Minibinder substitutions against a Clostridium HNH nuclease domain-containing protein

Target sequence: MLNTKDKAIVNNYCKEQIKGKDKIRVRLLALDLTEHYALYEIMEYIKKDLNIADEYILHSKATYLTEMHGHKRISPNDIHYANVYLHQYYVHKAFNIPMETLGKYIIHHIDRDKHNNSISNLWVFYNQQLHQSYHMALEKDKDISISKFTKDWLEDNISPENSEDLKEYLKLLLRVENTKKCLSLDGLDNAM

Starting binder: MAITREDLSLALAVTQEIQRRVDAAARENNLTPQEIKQLAKRLIKEKAKEHGASKAAVRLVKDLMESLLAQLIQELEEERAES

This is the structural model for those sequences.
């Protein structure tokens, strides 16, 4: 989601574009935004919040998403996030995890639906061994907590050799949990 | 970097409790970023003393809380600007 300053920048850009033409051409470099966004996110803001129909937007349809191996991907024409999987983009933005760091970890869809990229459905595992261990444990106990299991694994696997790497992962893990907690409070009110 | 399993377990439990208390107090009392940091610093000291936490465990709690406080402060600033 765009921050308040970037919303104002996009609002002004669209206002200026409409004055001169019947269509809006979105150019990320021309926007001079304070943060990096996928073009998809900017298009959704323009369409939903500014109520500008798709037909008036050049280089935009309902989505700039492609699909690879059953996962949605950001289109190759995006300046910042070309060919990034949508789950990677959401983990990056929602949990404030740098894109270059995400390659070290495994992003898991909790319900195993590759199209469900809701933040509540995403978890970040340290590596494939942890991911596989969780699946094996889940087969034996359907009620295990993914958070507790992950923390128990960290306690069982920390050593002097990996301590800094596991500490960095732990910082990430706590950000993930904090973000999910904020969303869960909203969902608890609606989970009737 | 001689952190033990026990140090990690304690640091996780203490960090989680402090995070809950700081988040609740900050939202209920509209604390400023400075007040949030001061509250967290006081709670870390109190919990470290209460649990007899090792130097390594206390350092880990401080490192974890630094990231969580930055996130909380940013979230509160965004929420208040949108109100």
């Amino acid at each position: 989601m765009l921050n308040t300053k970037d919303k104002a920048i996009v609002n002004n850009y669209c206002k200026e574009q409409i004055k001169g033409k019947d269509k809006i051409r979105v150019r990320l470099l021309a926007l001079d935004l304070t943060e990096h966004y996928a073009l998809y996110e900017i298009m959704e803001y323009i369409k939903k919040d500014l109520n500008i129909a798709d037909e008036y937007i050049l280089h935009s349809k309902a989505t700039y998403l492609t699909e690879m191996h059953g996962h949605k991907r950001i289109s190759p024409n995006d300046i910042h996030y070309a060919n990034v999987y949508l789950h990677q983009y959401y983990v990056h933005k929602a949990f404030n995890i740098p894109m270059e760091t995400l390659g070290k970890y495994i992003i898991h869809h909790i319900d195993r639906d590759k199209h469900n990229n809701s933040i509540s459905n995403l978890w970040v595992f340290y590596n494939q061994q942890l991911h596989q261990s969780y699946h094996m444990a889940l087969e034996k106990d359907k009620d295990i907590s993914i958070s507790k299991f992950t923390k128990d694994w960290l306690e069982d696997n920390i050593s002097p050799e990996n301590s800094e790497d596991l500490k960095e992962y732990l910082k990430l893990l706590l950000r993930v949990e904090n973000t999910k907690k904020c969303l869960s409070l909203d969902g608890l009110d609606n989970a009737m | 970097m001689a952190i033990t399993r026990e140090d990690l377990s304690l640091a996780l439990a203490v960090t989680q409790e402090i995070q809950r208390r700081v988040d609740a107090a900050a939202r209920e009392n509209n604390l400023t970023p400075q007040e949030i940091k001061q509250l967290a610093k006081r709670l870390i000291k109190e919990k470290a003393k209460e649990h007899g936490a090792s130097k390594a465990a206390v350092r880990l709690v401080k490192d974890l809380m630094e990231s969580l406080l930055a996130q909380l402060i940013q979230e509160l600033e965004e929420e208040r600007a949108e109100s």

All structures and outcomes here are computed rather than measured, with each effect judged by comparing how well the modelled interfaces score.

1. Q: With the starting binder as the template, what does Q16K/L68K do?

A: It is predicted to weaken binding greatly, and the template stays. Binder L68, in helix 3, rests against target L174, while Q16, in helix 1, has no lasting contact. The variant has no reliable modelled pose. Putting a charge into a leucine-to-leucine contact is a plausible cause, though Q16K may contribute.

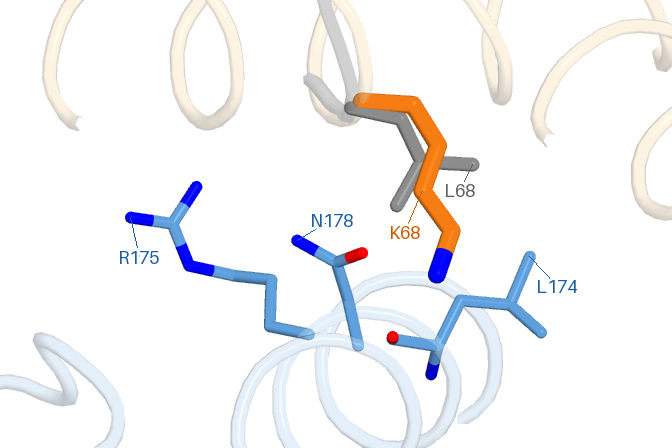
L68K, laid onto the template's pose, with target L174, R175 and N178 (old side chain gray, new one orange, target residues blue). Dashes in these pictures mark polar contacts in a single prediction; the discussion ignores those that don't recur across predictions.

2. Q: How does the binder respond to S9R/Q16E, both in helix 1?

A: It is more likely to bind, by the model, and becomes the template. Binder S9 only grazes target E155, whereas the longer, positive R9 lies against it and forms a salt bridge. Position 16 still has no steady partner, so the new charge pair is the likelier source of the gain.

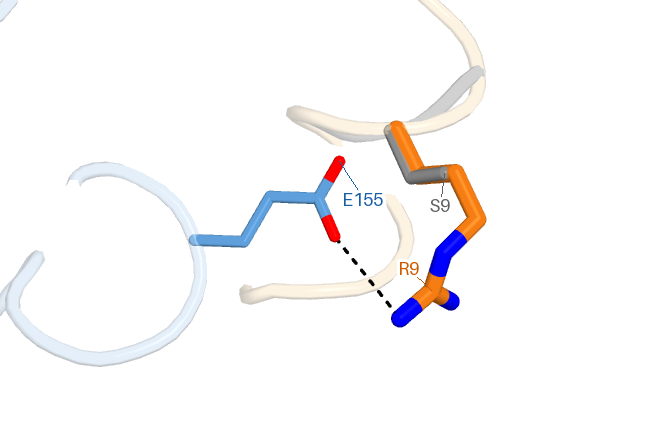
S9R with target E155.

3. Q: What follows from I3T/Q71K?

A: Predicted binding is far weaker, so neither substitution is kept. In the template, binder loop residue I3 leans on target I158 and K167. Binder Q71, in helix 3, hydrogen-bonds to target N178, T179 and the backbone of R175. The model cannot place the variant with confidence. Threonine offers less nonpolar surface, and lysine cannot both donate and accept hydrogen bonds as an amide does, so either could be responsible.

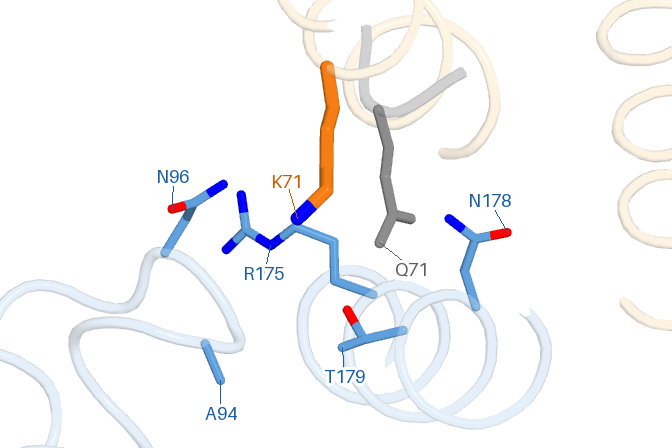
Q71K with target A94, N96, R175, N178 and T179.

4. Q: What is the effect of R5K/L8V in helix 1?

A: Predicted binding is about the same, and the template stands. Binder K5 loses arginine's hydrogen bond to the backbone of target E155 but keeps the salt bridge with D156. Binder V8 still meets target E155 and I158 but falls short of L154, while binder L12 gains contact with target L174. Keeping the charge at one position and the nonpolar character at the other appears sufficient.

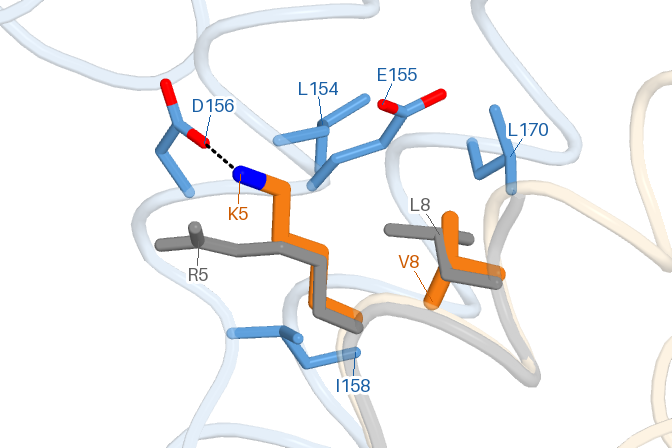
R5K/L8V with target L154, E155, D156, I158 and L170.

5. Q: How does M1Y/Q71A compare with the template?

A: This variant is less likely to bind, by the model, and is set aside. At the binder's N-terminus, Y1 makes a backbone hydrogen bond to target K167, and A2 settles against target P160. Binder A71, however, loses the glutamine's hydrogen bonds to target R175, N178 and T179, and only brushes N178. Losing that network probably outweighs the new contacts.

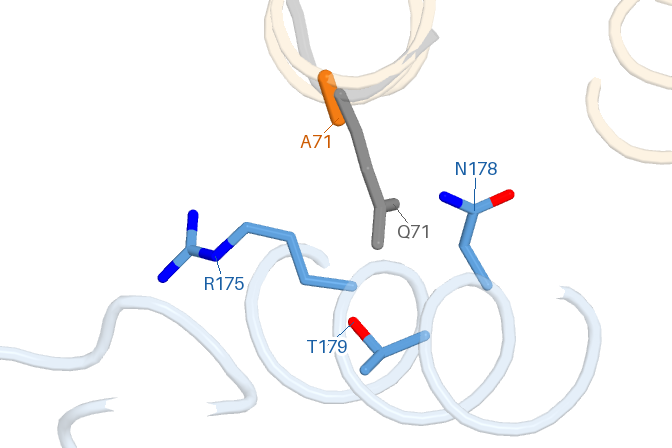
Q71A with target R175, N178 and T179.

6. Q: What happens with R9Y/Q19R in helix 1?

A: The pair is predicted to weaken binding and is not carried forward. Binder Y9 still lies against target E155 but cannot form a salt bridge. Binder R19 gives up the hydrogen bond from Q19 to target N178 and brings a positive charge close to target K181. Both changes look unfavorable, and a new salt bridge from binder E16 to K181 does not make up the difference.

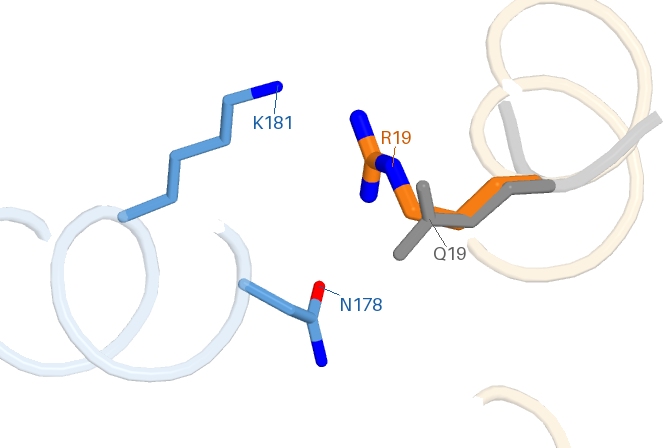
Q19R with target N178 and K181.

7. Q: What does the model make of L12F/D63A/L68Q/E78K?

A: It finds the variant far less likely to bind, so the template is unchanged. Binder L12, in helix 1, fits against target K151 and L170, and binder L68 against target L174. In helix 3, D63 and E78 only skim target K171 and N3, respectively. No dependable pose emerges. A bulky ring at 12 or a polar amide at 68 could spoil the nonpolar fit, but the causes cannot be separated.

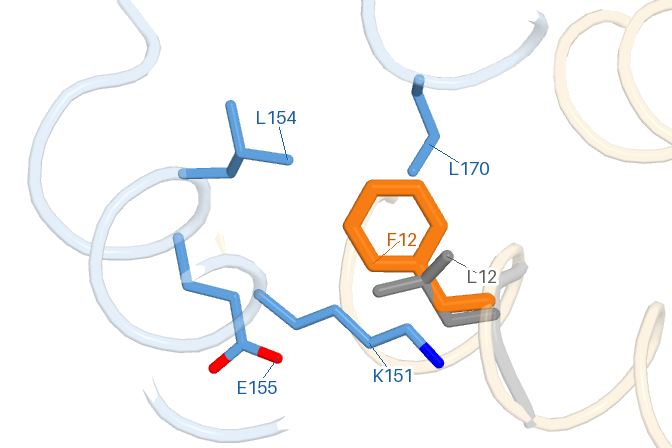
L12F, laid onto the template's pose, with target K151, L154, E155 and L170.

8. Q: Where does I3L/A56E/R59E/E75W lead?

A: The set is predicted to strengthen binding and gives the new template. Binder L3 keeps the contacts of I3 with target I158 and K167. Positions 56 and 59, in helix 3, have no steady contact before or after. Further along that helix, E75 rests only on target C182, whereas W75 spreads across N178, T179 and C182. The broad indole ring is the most visible explanation, although no variant tests it alone.

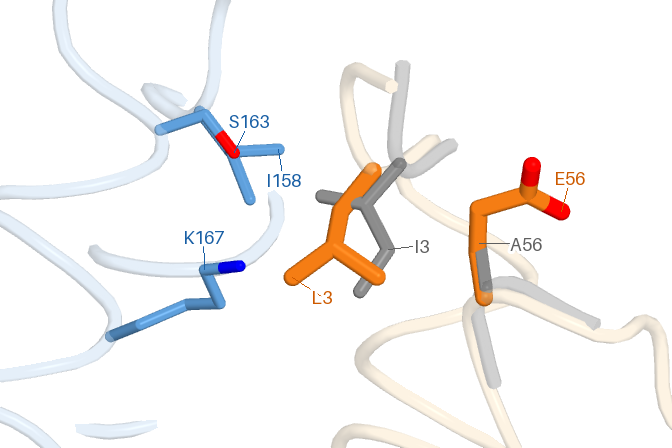
I3L/A56E with target I158, S163 and K167.

9. Q: What comes of R5K/L8R?

A: A large loss of binding is predicted, and the template is retained. Binder R5 pairs with target D156, and binder L8 nestles against target L154 and E155. The variant's placement is too uncertain to read contacts from. Since R5K was tolerated in step 4, L8R is the stronger suspect. Despite the acidic residues nearby, a long, charged side chain probably suits this partly nonpolar spot poorly.

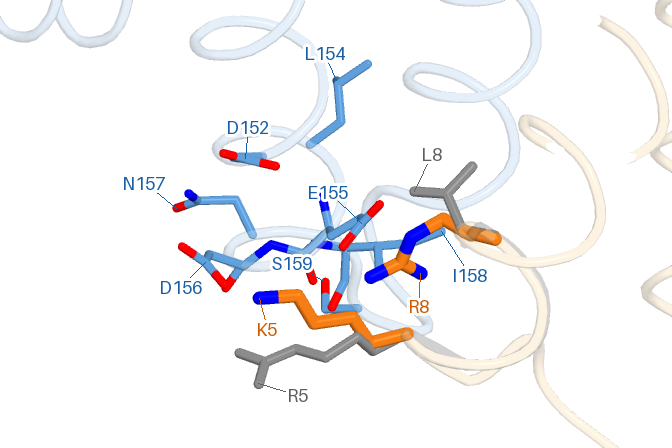
L8R/R5K, laid onto the template's pose, with target D152, L154, E155, D156, N157, I158 and S159.

10. Q: How does R5Y/L8E/L60Y/L68M fare?

A: By the model it is much less likely to bind, and it is dropped. The substitutions remove the charge that pairs binder R5 with target D156 and put an acid at binder position 8, beside target E155. In helix 3, they replace L60, which contacts target K167 and L170, and L68, which contacts target L174 and N178. Without a trustworthy pose, neither the charge changes nor the altered shapes can be singled out.

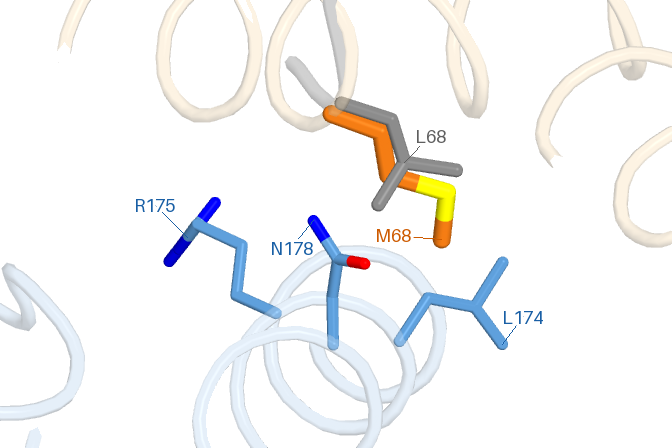
L68M, laid onto the template's pose, with target L174, R175 and N178.

11. Q: What does R5K/S67P do?

A: It leaves predicted binding essentially unchanged, and the template stays. Binder K5 preserves the contact with target E155 and the salt bridge with D156. In helix 3, binder S67 hydrogen-bonds to target R175, whereas P67 simply rests against it. That hydrogen bond seems dispensable here. Proline usually strains a helix, and the contacts do not explain why it is tolerated.

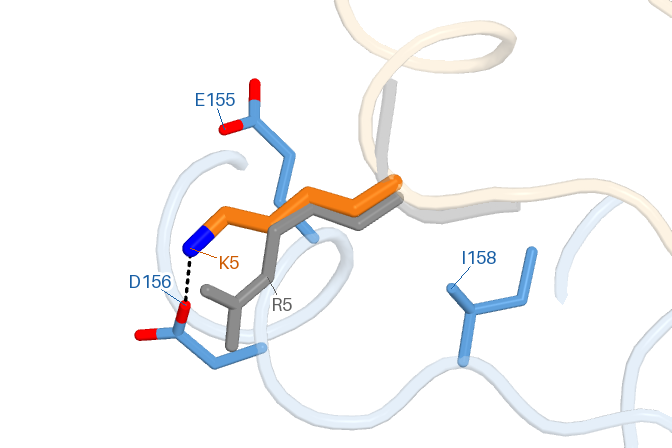
R5K with target E155, D156 and I158.

12. Q: What is the result of D63W/L64Q/L68F/E82Y, all in helix 3?

A: Binding is predicted to weaken sharply, so none is adopted. Binder L64 sits against target L170, K171 and L174, with binder L68 alongside on L174 and N178. Binder D63 touches target K171, and E82 just reaches target T4. The model finds no convincing arrangement for the variant. A polar residue at 64, flanked by new aromatic rings, may disrupt the leucine patch, though no single substitution can be blamed.

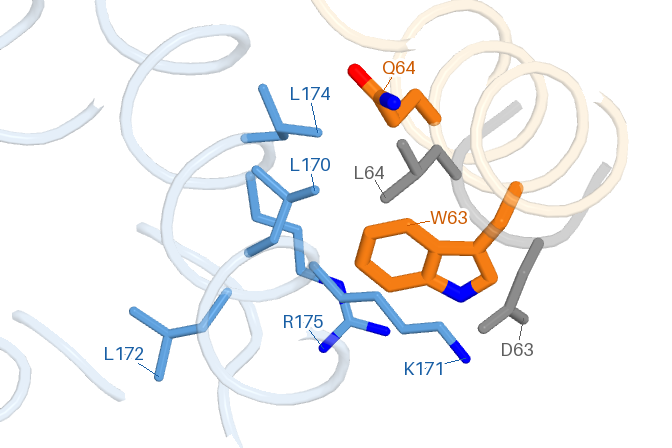
L64Q/D63W with target L170, K171, L172, L174 and R175.

13. Q: How does L8V/Q19N in helix 1 turn out?

A: The model rates it more likely to bind, and it takes over as the template. Binder V8 trades contact with target L154 for I158 while staying against E155. The shorter N19 keeps the hydrogen bond to target N178. Binder E16 gains a salt bridge with target K151, though it also nears the like-charged E177. Shorter side chains may let the helix seat better, but L8V brought no gain alongside R5K in step 4, so the credit stays with the pair.

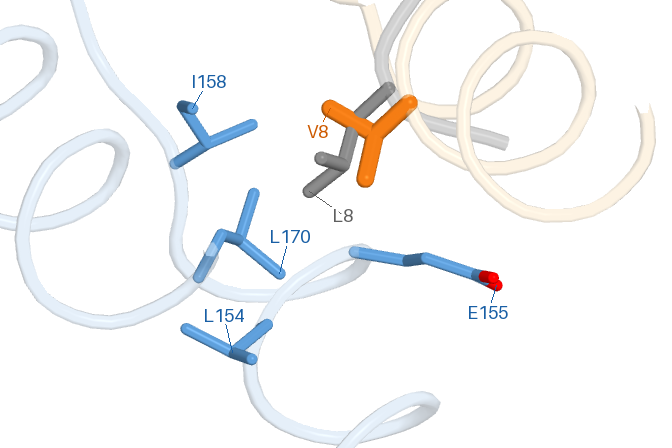
L8V with target L154, E155, I158 and L170.

14. Q: What about L3I/R5K?

A: The variant is about as likely to bind, by the model, and the template is kept. Binder L3 now contacts only target K167, and I3 adds target I158. Binder K5 again reproduces the arginine's contacts with target E155 and D156. Both swaps conserve side-chain character, which probably explains the lack of effect.

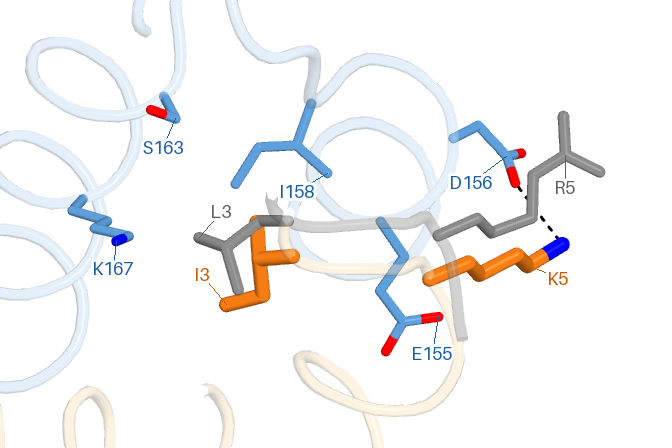
L3I/R5K with target E155, D156, I158, S163 and K167.

15. Q: What happens with A2E/L60A/L64V/E82P?

A: Predicted binding falls steeply, and the template holds. Binder A2 and E82 have only glancing contacts with target P160 and T4, respectively. Binder L60 and L64 together cover target K167, L170, K171 and L174. The variant yields no credible pose. Shortening both leucines probably leaves this surface poorly filled, although the substitutions near the chain ends may also matter.

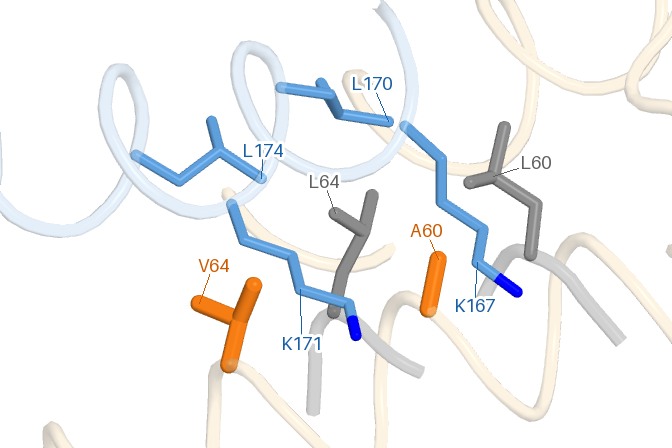
L64V/L60A with target K167, L170, K171 and L174.

The best design is the template from step 13, carrying I3L/L8V/S9R/Q16E/Q19N/A56E/R59E/E75W. It has a confidently modelled interface and is predicted to bind far more strongly than the starting binder.

Final binder: MALTREDVRLALAVTEEINRRVDAAARENNLTPQEIKQLAKRLIKEKAKEHGASKEAVELVKDLMESLLAQLIQWLEEERAES

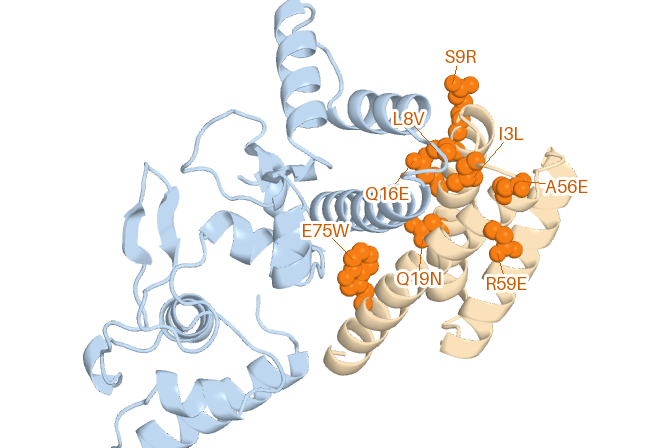
The whole final complex, with the target pale blue, the binder pale orange and side chains that differ from the start as orange spheres.

Against this target, the predictions favor a nonpolar center, with binder leucines at 12, 60, 64 and 68 covering target L170, L174 and the neighboring lysine side chains. Every variant that altered these leucines fared far worse, though always with other substitutions present. Near target I158 and K167, they favor leucine or valine at binder position 8 and leucine or isoleucine at 3.

Around that center, the predictions favor positive side chains facing target E155 and D156: arginine or lysine at binder position 5 and arginine at 9. Binder E16 can pair with target K151. Target N178 and T179 suit hydrogen-bonding amides, supplied by binder N19 or Q19 and by Q71, while a broad ring such as binder W75 extends the contact across to target C182.

The changes to avoid, on these predictions, are charge at binder position 8, polar, smaller or bulkier replacements for the central leucines, loss of the amide at 71, and a positive side chain at 19 beside target K181.